The target is a dinitrogenase iron-molybdenum cofactor biosynthesis domain-containing protein from unclassified Candidatus Melainabacteria.

Target sequence: MKFAIPTENDKLCQHFGSCKLFTFIEVNEATKEIISQETKTPSGHCHEYMTGWVTENNADIIIAGGMGVPAQQMLKEKGIKVIVGASVKAPEELVKDYLNDSLELVSNSCSCGCNH

Starting nanobody, numbered sequentially: QVQLVESGGGLVQAGGSLRLSCAVSGRSFLLYDIGWFRQAPGKEREFVAGIKGPAGRTYVADSAKGRFTISRDNAKNSVYLQMDSLKPEDTALYYCAATDRVLPGPGVRPEDYDYWGQGTQVTVSS

Predicted complex (target, then binder):
Amino acid sequence: MKFAIPTENDKLCQHFGSCKLFTFIEVNEATKEIISQETKTPSGHCHEYMTGWVTENNADIIIAGGMGVPAQQMLKEKGIKVIVGASVKAPEELVKDYLNDSLELVSNSCSCGCNH
Amino acid sequence: QVQLVESGGGLVQAGGSLRLSCAVSGRSFLLYDIGWFRQAPGKEREFVAGIKGPAGRTYVADSAKGRFTISRDNAKNSVYLQMDSLKPEDTALYYCAATDRVLPGPGVRPEDYDYWGQGTQVTVSS
């Protein structure tokens, strides 16, 4: 199971479309242990099409802060589980919180367009 | 695409036990909340038990509390419903259902779930 987390300064980037980096974390589903972690620069521009970049990296789930409804819908249509409203924390902490059913989420509103 | 296959149904005497299995395939198993529903003839589908989130928090309907136990085996991509102290009123078609939606609470309504198995029949004789 592979997570995608928009990242800035080693923490969650609050705005999906404005982030410069993504952290990908792979977890063993049977043990819930982190297998690997890699932080990469997105290959495209900040557009509603950044969903393609997340898909190209084989992400199963995204944990984000703010994300526009069109981007959420595009990710869901690609079979990616979308978690929005996460707080600014290290990507590893967010993944552990999710796996332990302790991830706190707040309502988010984001104007249309990628988090930019 | 996620697929759900129920098994383990059958005929059992009142007071007996039965174990249902739900095999989940096609996508990462931990993405889904899994629920068991049942439908008796002429009635609507009703929630029986569910397992929610990666931590596997369980919920059991009041009618089944203390008699039914839901469990999960992540290595086998399977969810189990252990049914003990069975009663004739437990006779129904039992469905396994899955959702990857983020629900505000426990998913106890059939409309909370997007993927359904074909069902397995449980018949409890007196």

All structures and binding outcomes here are computed estimates, untested by experiment.

How should A55D rank against the starting design? Binder A55, in CDR2, rests against target N100 and D101.

Prediction: Far below it. The mutant has no reliable bound pose, plausibly because the new carboxylate repels target D101.

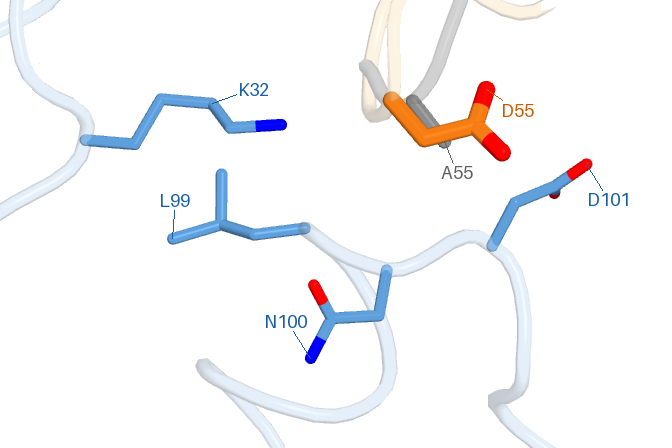
A55D near target K32, L99, N100 and D101, with the old side chain gray, the new one orange and the target blue. Only one of the repeated predictions is pictured each time, with dashes for its possible hydrogen bonds; only those that persist from model to model count as bonds in the text.

Is P54N expected to bind better? Binder P54, in CDR2, contacts target Y98 and L99, and its backbone hydrogen-bonds to target K32.

Prediction: No, comparably, so the swap is not kept. Asparagine retains the backbone bond and trades contact with target L99 for hydrogen bonds to D101 and the Y98 backbone, perhaps an even exchange.

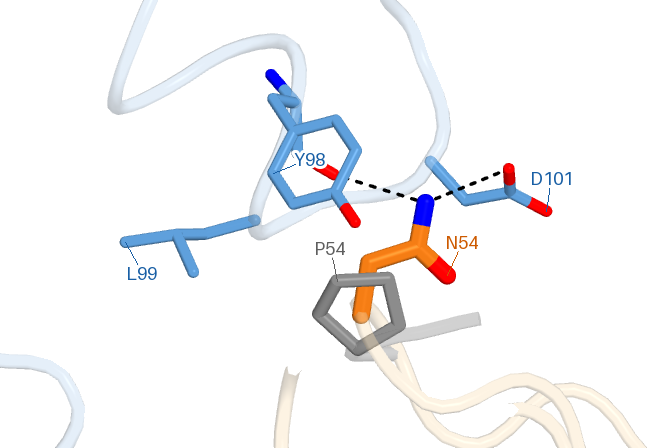
P54N beside target Y98, L99 and D101.

Is R27S/L30D a stronger binder, a weaker one or unchanged? In CDR1, R27 touches target G79 and hydrogen-bonds to its backbone, while L30 lies against target M1 and E29.

Prediction: Much weaker, with no dependable pose. Lost packing or an acid near target E29 could be responsible, but the two swaps cannot be separated.

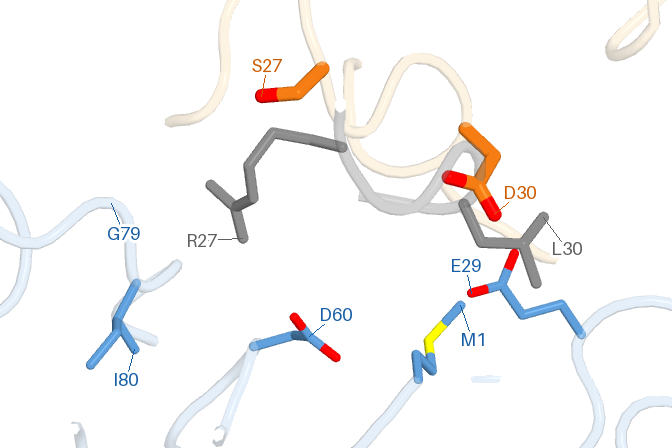
R27S/L30D with target M1, E29, D60 and G79.

Where does F29S/G107P rank? Binder F29, in CDR1, hydrogen-bonds through its backbone to target E29; G107, in CDR3, makes no lasting contact.

Prediction: Above the start, becoming the working design. Neither new residue holds the target steadily, but binder R27 gains a hydrogen bond to the target's D60 backbone, the L30 backbone bonds to target Y98, and framework N74 meets target A30. Binder R27 stops packing against target G79, and framework R72 no longer sits near the like-charged target K32. The benefit seems indirect, and neither swap can claim it alone.

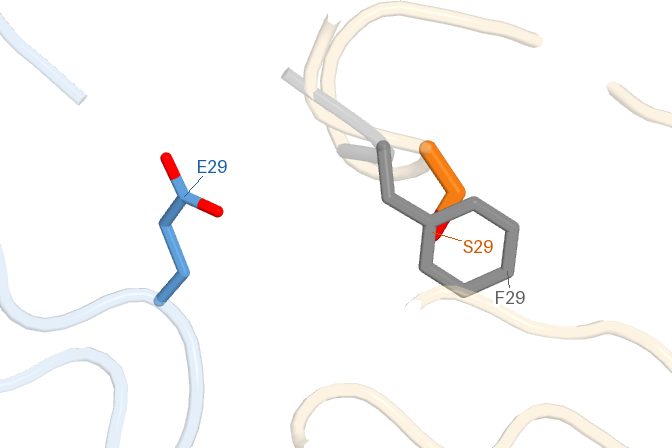
F29S beside target E29.

Does R57V/R101E improve on the working design? Binder R57, in CDR2, grazes target D101; binder R101, in CDR3, has no steady partner.

Prediction: No, it is comparable and is set aside. Binder E101 forms a salt bridge with target K76, whose benefit may be offset by the cost of stripping water from the charges.

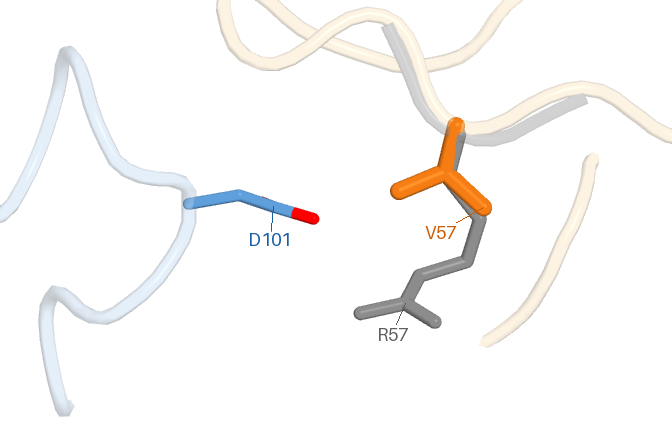
R57V beside target D101.

Does L31P strengthen binding, weaken it or leave it unchanged? Binder L31, in CDR1, nestles among target M1, D60, I61 and K81, with a backbone hydrogen bond to K81.

Prediction: It weakens binding greatly, leaving no convincing pose. Proline lacks both leucine's reach and a backbone NH, so packing and hydrogen bonding may suffer together.

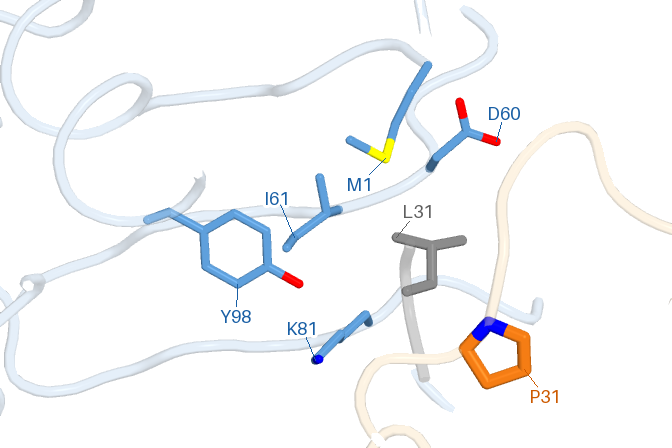
L31P laid onto the earlier design's pose, near target M1, D60, I61 and K81.

How should L30S/P54R rank against the working design? Binder L30 touches target M1 and E29, and P54 touches target Y98 and L99; their backbones bond to target Y98 and K32, respectively.

Prediction: Far below it, without a trustworthy pose. Two nonpolar contacts give way to a small polar group and a long charged one, and either could be damaging.

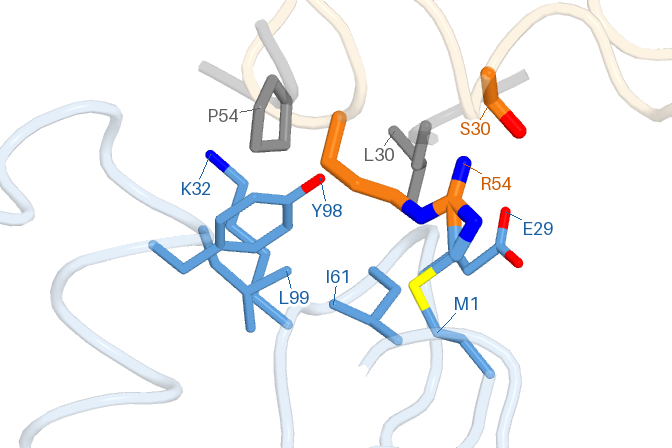
L30S/P54R with target M1, E29, K32, Y98 and L99.

Is D112E the better binder? Binder D112, in CDR3, has no persistent target contact.

Prediction: No, it is comparable, and the working design stays. Glutamate preserves the charge and likewise finds no partner.

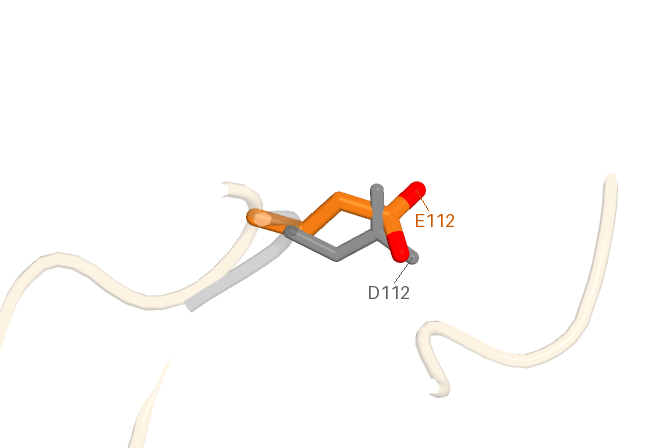
D112E, with no target residue close enough to draw.

Which bin fits R27K/P54L: stronger, weaker or unchanged? Binder R27 bonds to the backbones of target D60 and G79, while P54 engages target K32, Y98 and L99.

Prediction: Much weaker, and the pose shifts. Lysine touches target G79 without either bond. Leucine spreads across target M1, F3, E29, Y98 and L99, and binder S28 and L30 lose hydrogen bonds. New contacts, including a salt bridge from binder K52 to target D101, apparently fail to compensate.

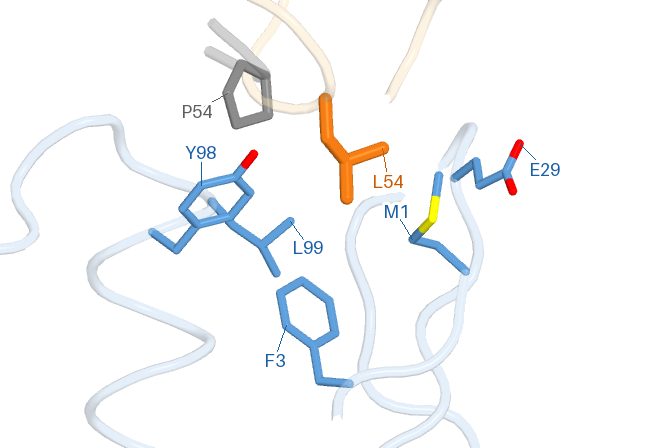
P54L among target M1, F3, E29, Y98 and L99.

Where does S28M/R57K stand against the working design? Binder S28, in CDR1, touches and hydrogen-bonds to target E29; R57 only brushes target D101.

Prediction: Far below it. Methionine keeps the contact but loses the bond, while lysine remains peripheral. Binder R27 loses both bonds to the target backbone, and N74 leaves target A30. Extra bulk at position 28 may disturb CDR1, though that swap is not isolated.

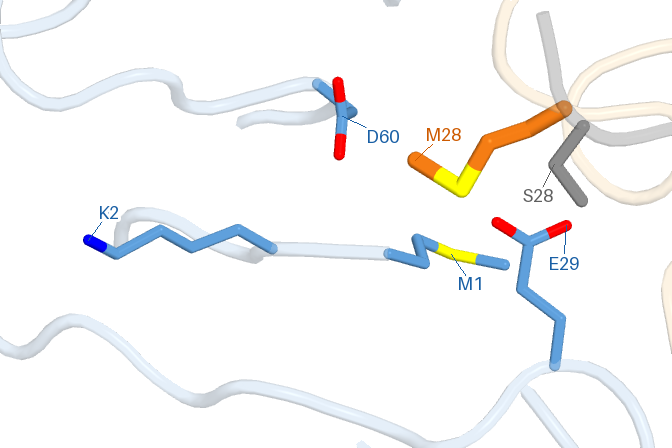
S28M near target M1, K2, E29 and D60.

Does R57V alone bind better? The binder's arginine makes only glancing contact with target D101.

Prediction: No, about equally, so it is not retained. Valine is just as marginal, although the binder's A55 backbone gains a bond to target D101. This suggests that R101E also contributes little in the earlier pair.

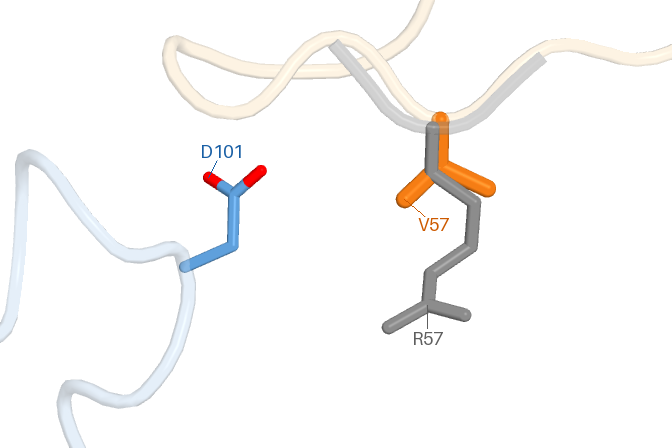
R57V next to target D101.

Is S28P/D112E stronger, weaker or unchanged? Binder S28 contacts and hydrogen-bonds to target E29, while D112 lacks a steady partner.

Prediction: Stronger, and both swaps enter the working design. Proline fits against target M1 and E29; binder E112 stays unengaged. The binder's A55 backbone gains a bond to target D101 as L30 loses its bond to target Y98. Since D112E alone is neutral, proline probably supplies the gain, through compact packing or a stiffer loop.

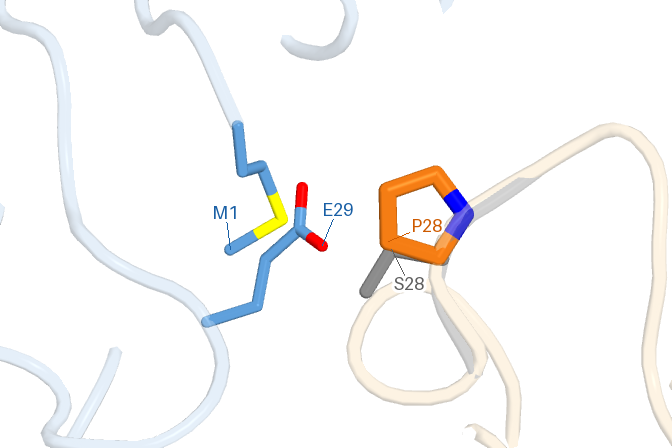
S28P beside target M1 and E29.

How should P54W rank? Binder P54 still sits against target Y98 and L99, with its backbone bonded to target K32.

Prediction: Far below the working design, with no credible pose. Given that asparagine is tolerated, tryptophan is probably too bulky.

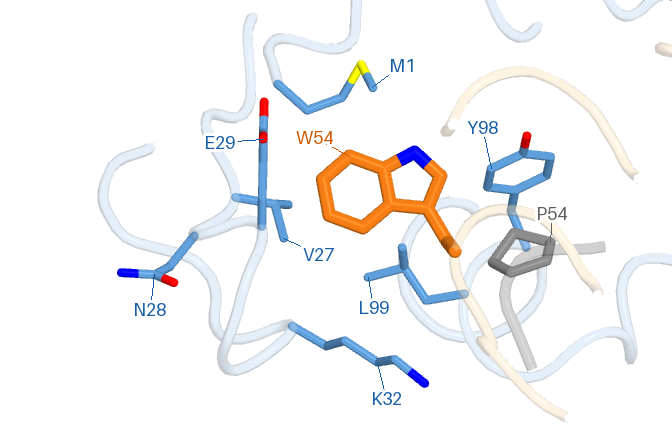
P54W among target M1, E29, K32, Y98 and L99.

Is Y32F expected to bind better? Binder Y32, in CDR1, makes no sustained target contact.

Prediction: Yes, and it joins the working design. Phenylalanine makes no steady contact either. Binder R27 gains packing with target G79 but loses a salt bridge to target D60, which binder P28 now touches. Removing the hydroxyl may let CDR1 settle differently, but the contacts do not clearly explain the gain.

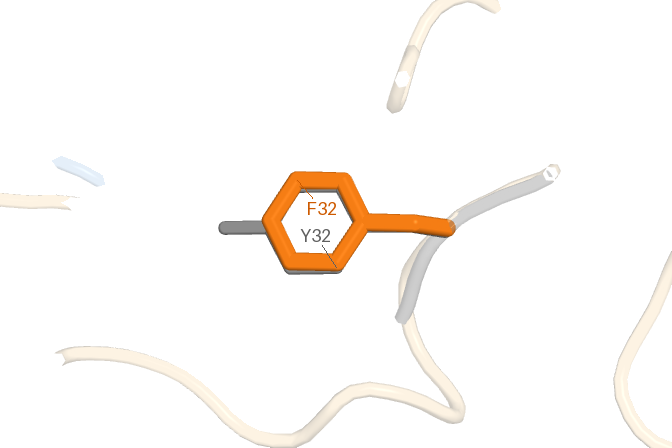
Y32F, with no target residue near enough to show.

Does L31Y/V102P count as stronger, weaker or unchanged? Binder L31 contacts target M1, I61 and K81, its backbone bonding to K81. In CDR3, V102 skims target K81, V82, I83 and L105.

Prediction: Much weaker, and no reliable pose emerges. Tyrosine may overfill leucine's site, or proline may distort CDR3.

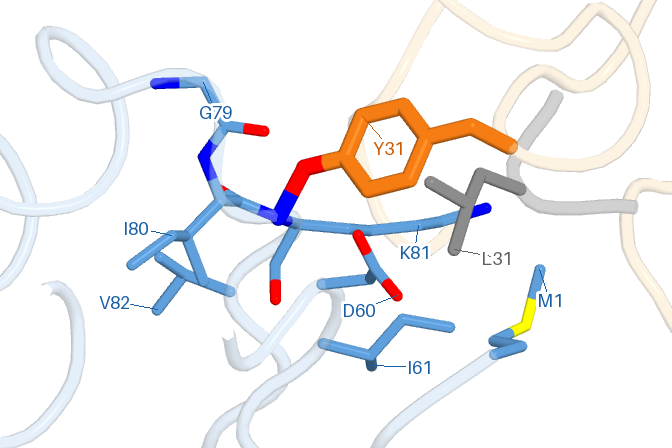
L31Y near target M1, D60, I61 and K81.

Where does R27K/L30S rank? Binder R27 touches target G79 and bonds to its backbone; L30 leans on target M1.

Prediction: Far below the working design. Lysine preserves both interactions, and serine hydrogen-bonds to target E29, but binder P28 loses contact with target M1 and D60. Reduced nonpolar packing around target M1 is a plausible cause.

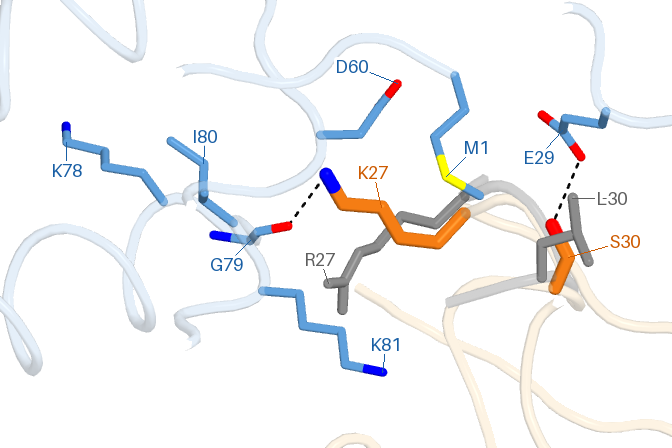
R27K/L30S with target M1, E29, D60 and G79.

Is P28S/P54F the better binder? Binder P28 meets target M1, E29 and D60, while P54 engages target K32, Y98 and L99.

Prediction: No, far worse. Serine scarcely reaches target M1 and E29. Phenylalanine contacts target M1, E29, K32 and L99, and binder V102 meets target I83, but the backbone bonds from binder positions 54 and 55 disappear. Looser CDR1 packing and a crowded CDR2 may both contribute.

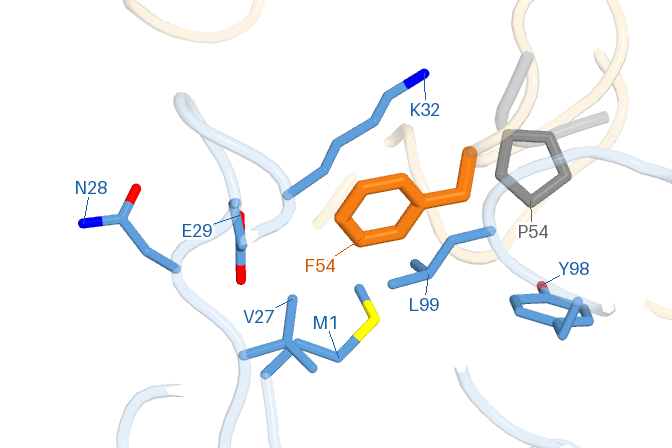
P54F among target M1, E29, K32, Y98 and L99.

Which bin fits L30M/D100G: stronger, weaker or unchanged? Binder L30 rests on target M1, and binder D100, in CDR3, on target K81.

Prediction: Much weaker. Methionine contacts target M1 and E29, while glycine hardly reaches target K81. Binder R27 trades packing against target G79 for a salt bridge to D60 and bonds to the A59 and K78 backbones. Lost CDR3 packing or added flexibility at either site may outweigh those gains.

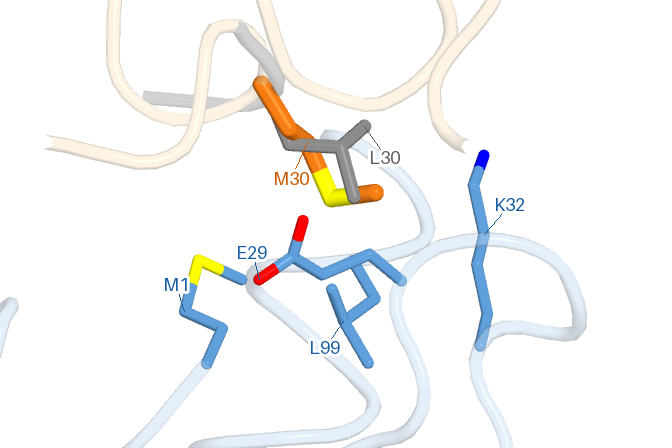
L30M near target M1, E29, K32 and L99.

The best design overall carries S28P/F29S/Y32F/G107P/D112E and is predicted to bind far better than the start, with a confidently modelled interface.

Final sequence: QVQLVESGGGLVQAGGSLRLSCAVSGRPSLLFDIGWFRQAPGKEREFVAGIKGPAGRTYVADSAKGRFTISRDNAKNSVYLQMDSLKPEDTALYYCAATDRVLPGPPVRPEEYDYWGQGTQVTVSS

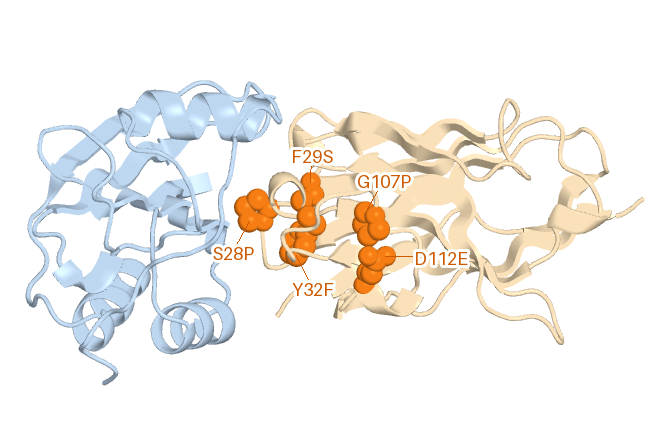
The final complex, with the target pale blue, the binder pale orange and side chains that differ from the start as orange spheres.

The predictions favor compact nonpolar packing around target M1, supplied by binder P28, L30 and L31. Binder L31 also reaches target I61 and K81, R27 hydrogen-bonds to the target's G79 backbone, and D100 rests against target K81. In CDR2, they favor small residues along target Y98 to D101: proline or asparagine at 54 and alanine at 55, with backbone bonds to target K32 and D101. Residues without steady contacts matter too, as binder F32 and the S29/P107 pair show, while the swaps R57V and D112E make little difference.

The clearest things to avoid in the binder are an acid at 55, proline at 31 and great bulk at 54. Every mutant replacing R27 or L30 also fares far worse, though always with a second swap. Added salt bridges or hydrogen bonds do not by themselves improve predicted binding; preserving the close fit of CDR1 and CDR2 appears to matter more.